# Reading a nanobody interface with a RidA family protein, one side chain at a time

Our target was a bacterial RidA family protein: MSDDIQRYPSSLPFPFSRAVRAGGFLFLSGQVPMSPSGEVVRGDIQTQTEAVMARIGETLESCGARFDQLVKVTVWLSDMAHFAGFNEVYQRHVQGALPVRSTVTAGLALGVDVEVEVQAWVGEG

The starting binder was this nanobody, numbered sequentially along its chain: EVQLVESGGGLVQPGRSLTLSCAASGFISKILFATWYRQAPGKQRELVAFISDEGIMYADSVKGRFTISRDNAKNSIYLQMNSLRPEDTALYYCVALIELPDPKGEFKVYWGQGTQVTVSS

Backbone model:
Amino acid sequence: MSDDIQRYPSSLPFPFSRAVRAGGFLFLSGQVPMSPSGEVVRGDIQTQTEAVMARIGETLESCGARFDQLVKVTVWLSDMAHFAGFNEVYQRHVQGALPVRSTVTAGLALGVDVEVEVQAWVGEG
Amino acid sequence: EVQLVESGGGLVQPGRSLTLSCAASGFISKILFATWYRQAPGKQRELVAFISDEGIMYADSVKGRFTISRDNAKNSIYLQMNSLRPEDTALYYCVALIELPDPKGEFKVYWGQGTQVTVSS
């Protein structure tokens, strides 16, 4: 059993890692709607959530993980009116192997409507 | 059309100093957050220094030797590197989250191309 901590550096100008692997778990930093070119993604909640889930998927893949390994998801919405639209997109990406989840309202940076943080099990299968 | 342009890298002997600069060209409202990264061949990139309105953070390996600063009037971020060591050899590049003036509230991350610092006799 490895006790190593592996850090996947961020490309963003913030003092945090993109992901950290420790103790058989993979922890991702919270994701906001941002394009691969670094632009904040505006639009309806479905559009913003697609951008968030795409960033999560890219990070999981780069760390050798998959959506079906997610065990915990934390969702911040700017307004609970976004709940149904968020879920519509979310469920297409997280099929069959549902993680535990908290969904709450909060003021979010950069004027976005959604932020999502995930943890995955990547240890012994 | 906004670009981050680094300068100030070069070849220096151990113990010497260099000042790196990172200037945002084009029309911007402000630089919200900025980070100097460095990457040596075969290694992961490393955060060297971070600056925001709320504070500054340094990697342990450079504390006391490097200083990050900002000149808002020139839209520039600086890294003063003192007491340089061979292990400081790397490509240094800046990354910034920039607020654009039009439309207001538009934010974008920009990456510089990097400037090489080589510390050797």

Every structure and outcome here came from a computer's prediction of the interface, not from measurement.

## Phe107Ile

Let's begin in the binder's CDR3, with Phe107Ile. The phenylalanine lay against target Val40 and Leu110, and its backbone hydrogen-bonded to that of Val40. When isoleucine was introduced, the predicted complex was tighter, and this variant became the incumbent, the design on which the next change was made.

Isoleucine kept both interactions with Val40 but let go of Leu110. Other contacts disappeared too, including binder Gly105's hydrogen bond to target Arg42 and binder Lys108's salt bridge to target Glu39, so the contacts did not explain the gain.

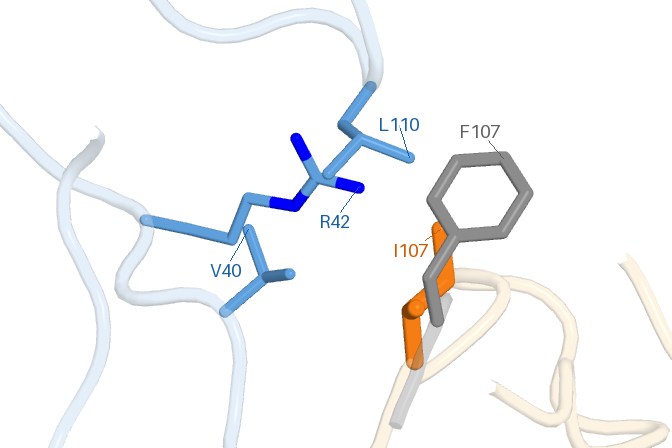
Phe107Ile, with the old side chain gray, the new one orange, and target Val40, Arg42 and Leu110 blue. Each close-up shows one of several predicted models, with close polar atoms joined by dashes; only those that persist from model to model count as bonds in the text.

## Leu32Ile

In CDR1, binder Leu32 only grazed target Leu110. Leu32Ile was a large loss for predicted binding, and the variant could not be placed reliably on the target. So faint a contact hardly accounted for that. Perhaps branching nearer the backbone disturbed the loop.

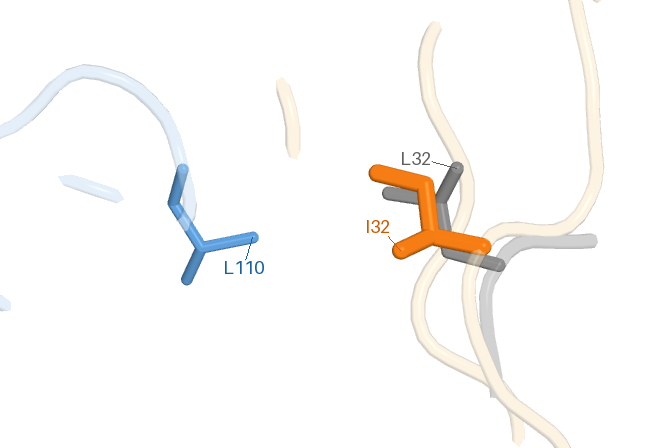
Leu32Ile beside target Leu110.

## Phe33Val

Next door, binder Phe33 rested on target Phe14. Given Phe33Val, the binder was expected to hold the target better, and the change was carried forward. Valine touched both Pro13 and Phe14 of the target, which suggested that a compact side chain let this loop settle more comfortably.

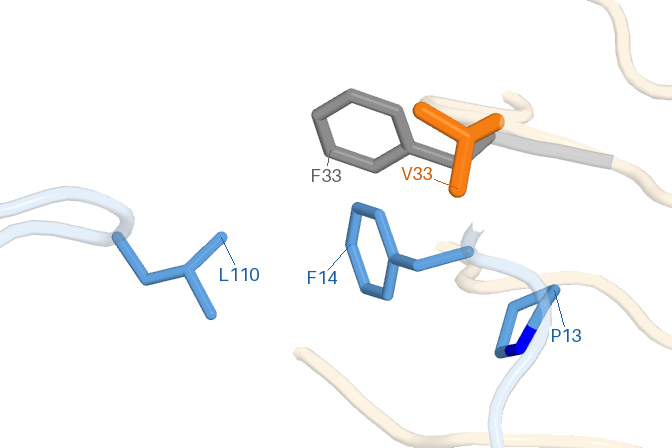
Phe33Val with target Pro13, Phe14 and Leu110.

## Thr35Asn

Now consider Thr35Asn, also in CDR1. The threonine sat against target Pro13 and hydrogen-bonded to its backbone. With asparagine in place, the modelled complex was weaker. The contact with Pro13 survived but the hydrogen bond did not, probably because asparagine held its polar atoms at a different distance and angle.

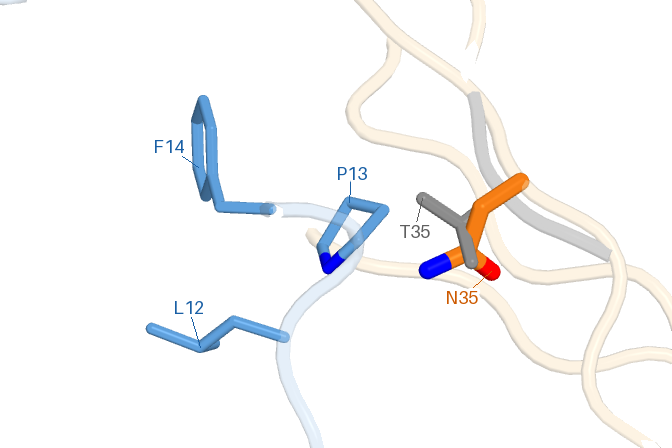
Thr35Asn near target Leu12, Pro13 and Phe14.

## Leu97Phe

Back in CDR3, binder Leu97 touched two hydrophobic target residues, Phe14 and Leu110. Leu97Phe came at a heavy cost to predicted binding. The ring reached target Pro13, Phe14 and Met34 but gave up Leu110. Apparently, touching more residues was no substitute for leucine's fit.

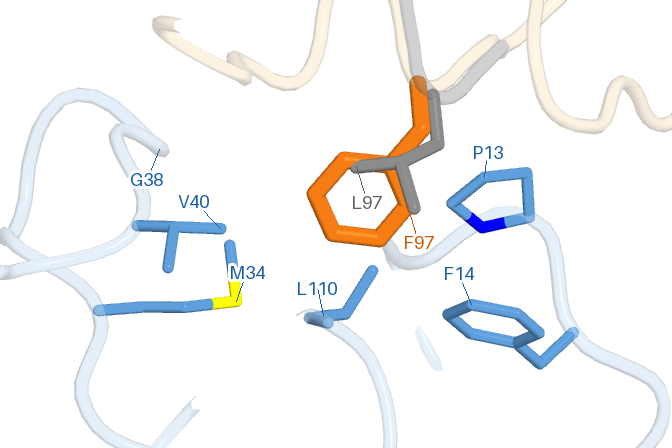
Leu97Phe among target Pro13, Phe14, Met34 and Leu110.

## Val95Met

Binder Val95, also in CDR3, leaned on target Pro13. With Val95Met, the binder was predicted to bind far worse. Methionine spread across target Ser11, Leu12 and Pro13, while binder Trp111 lost its hydrogen bond to the Ser11 backbone. The longer side chain may have crowded the target loop out of position.

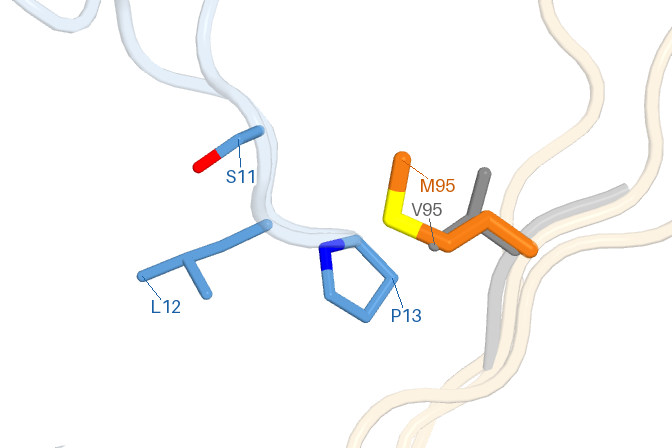
Val95Met with target Ser11, Leu12 and Pro13.

## Val95Ala

What about a smaller residue there? Val95Ala trimmed the same valine that met target Pro13. When it was introduced, the computed complex was much weaker. Alanine scarcely reached Pro13, and binder Gln44 lost contact with target Pro9. Taken with methionine, this pointed to a space about the size of valine.

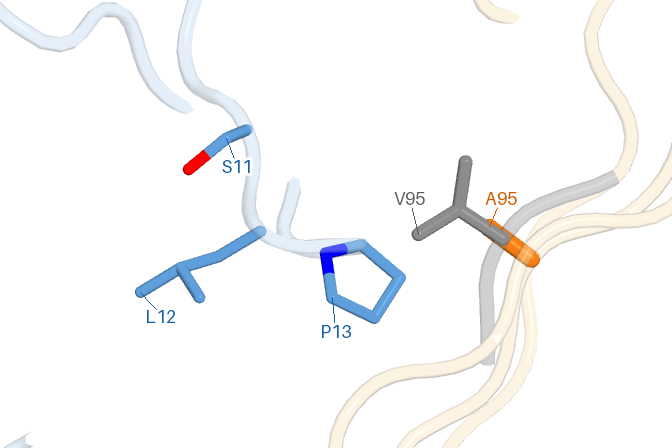
Val95Ala with target Ser11, Leu12 and Pro13.

## Ser29Leu

Binder Ser29, in CDR1, had no lasting contact with the target. Ser29Leu was neutral for predicted binding, and the incumbent stayed. Leucine found no steady partner either, so its extra hydrophobic surface presumably had nothing to offer the interface.

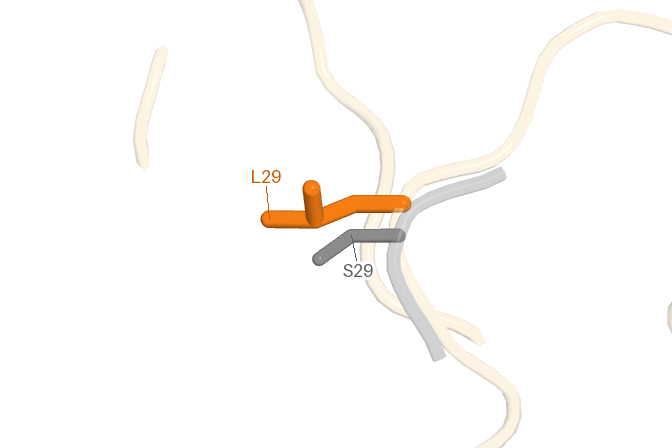
Ser29Leu, with no target residue near enough to draw.

## Lys108Thr

In the incumbent's CDR3, Lys108 ran alongside target Ser37, Gly38 and Glu39. Given Lys108Thr, the binder was expected to bind less well. Threonine touched only Glu39. Lysine's reach probably mattered, and its positive charge may also have suited the nearby glutamate, even without a salt bridge.

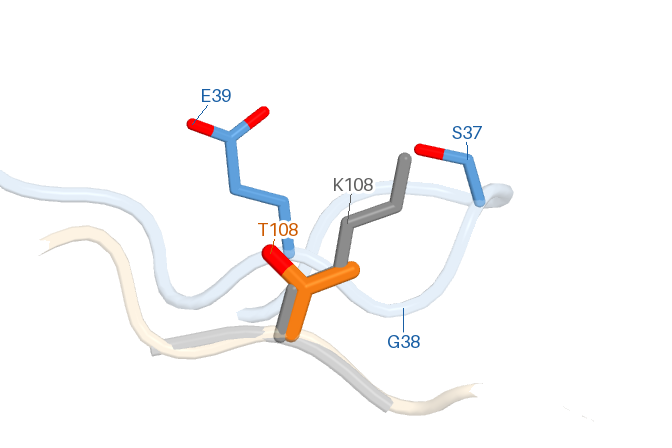
Lys108Thr beside target Ser37, Gly38 and Glu39.

## Val33Leu

Val33Leu brought us back to the binder's valine on target Pro13 and Phe14. Once leucine went in, the predicted complex was looser, so valine remained.

Leucine touched the same two residues, but its surroundings shifted. Binder Val95 and Val109 picked up target Leu12, for example, while binder Phe50 lost target Phe14. Since valine outranked both leucine and phenylalanine, the site seemed to prefer less bulk.

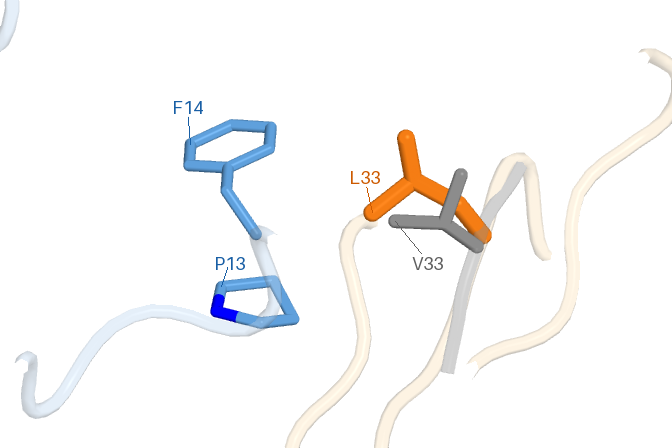
Val33Leu against target Pro13 and Phe14.

## Thr35Trp

Recall that binder Thr35 both touched target Pro13 and hydrogen-bonded to its backbone. Thr35Trp was a major loss for computed binding. No dependable arrangement of the complex emerged, so there were no new contacts to read. Most likely the large indole could neither fit in threonine's space nor reproduce the bond that asparagine had also missed.

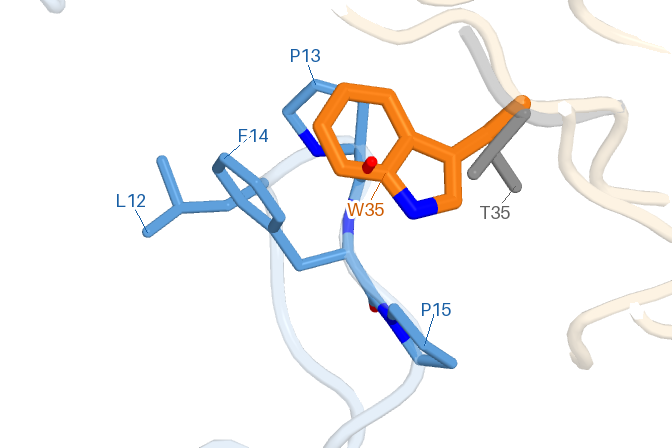
Thr35Trp laid onto the incumbent's pose, with target Leu12, Pro13, Phe14 and Pro15.

## Leu97Arg

Leu97Arg put a charge where the binder's leucine met target Phe14 and Leu110. With this change, the binder was predicted to bind much more poorly, and its position on the target was uncertain. A plausible reason was the cost of burying a long, charged side chain among hydrophobic neighbors.

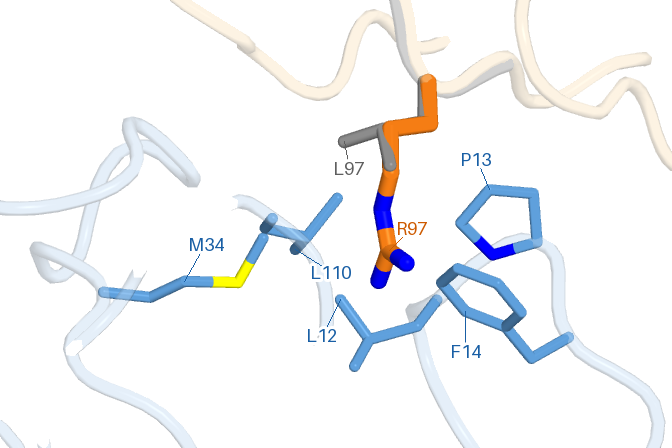
Leu97Arg laid onto the incumbent's pose, with target Pro13, Phe14, Met34 and Leu110.

## Leu97Tyr

Leu97Tyr replaced that same leucine, again at target Phe14 and Leu110. When tyrosine was introduced, the modelled complex was far weaker and had no trustworthy geometry. Phenylalanine, arginine and tyrosine all exceeded leucine in size, so excess bulk was the simplest shared explanation.

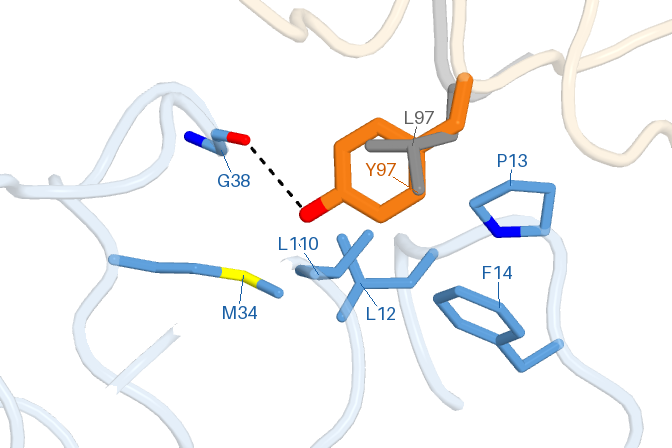
Leu97Tyr among target Pro13, Phe14, Met34 and Leu110.

## Glu106Arg

Further along CDR3, binder Glu106 sat close to another negative residue, target Glu39. Glu106Arg was a gain for predicted binding, and this variant became the incumbent.

Arginine formed a salt bridge with Glu39, and the backbone of binder Gly105 regained its hydrogen bond to target Arg42. Turning a repulsion into an attraction probably drove the improvement.

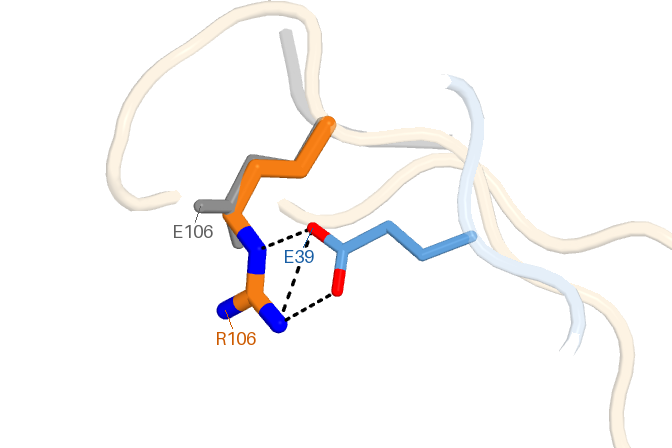
Glu106Arg beside target Glu39.

## Met57Ile

Over in CDR2, binder Met57 lay against target Pro15. Given Met57Ile, the binder was expected to bind about as well as before, and methionine was retained. Isoleucine also reached Pro15, suggesting that either hydrophobic side chain could serve.

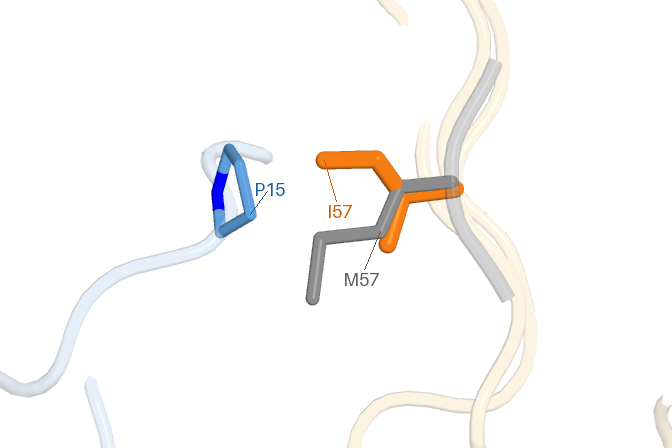
Met57Ile beside target Pro15.

## Phe107Ile, Phe33Val and Glu106Arg together

The best variant of the series carried these three changes. Its interface was modelled with confidence, and its predicted binding ranked far above that of the start.

Here is its sequence: EVQLVESGGGLVQPGRSLTLSCAASGFISKILVATWYRQAPGKQRELVAFISDEGIMYADSVKGRFTISRDNAKNSIYLQMNSLRPEDTALYYCVALIELPDPKGRIKVYWGQGTQVTVSS

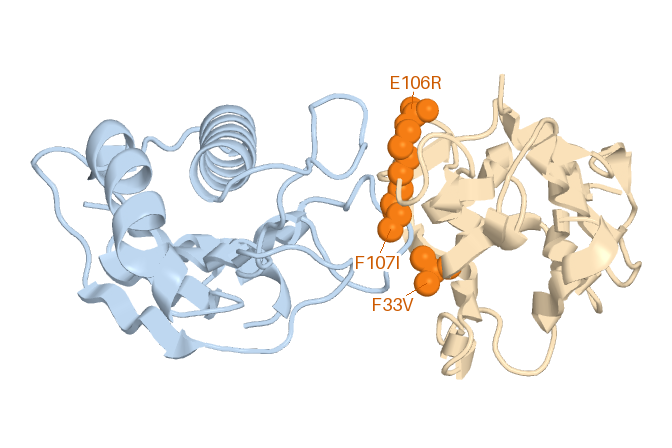
The whole final complex, with the target pale blue, the binder pale orange, and the side chains changed by Phe33Val, Glu106Arg and Phe107Ile as orange spheres.

## What this target asked of a binder

First, the predictions favored a close fit around the target loop containing Pro13, Phe14 and Pro15. On the binder, that meant compact valines at 33 and 95, a hydrogen-bonding threonine at 35, and a leucine at 97 spanning target Phe14 and Leu110. Binder Leu47, Phe50 and Met57 covered Pro15, with isoleucine an acceptable alternative at 57. Framework residues Tyr37, Gln44, Arg45 and Trp111 added hydrogen bonds to the target backbone, though no variant tested them.

Second, they favored a CDR3 that followed the target from Ser37 to Arg42. Binder Ile107 and Val109 paired backbone to backbone with target Val40 and Gly38, respectively, and isoleucine was preferred over phenylalanine at 107. Long, positive side chains at binder positions 106 and 108 suited target Glu39.

Finally, the predictions argued against extra bulk at binder positions 33, 35, 95 and 97, against shrinking Val95, and against a negative charge at 106. They also favored keeping binder Leu32, a reminder that a residue with hardly any target contact could still matter a great deal.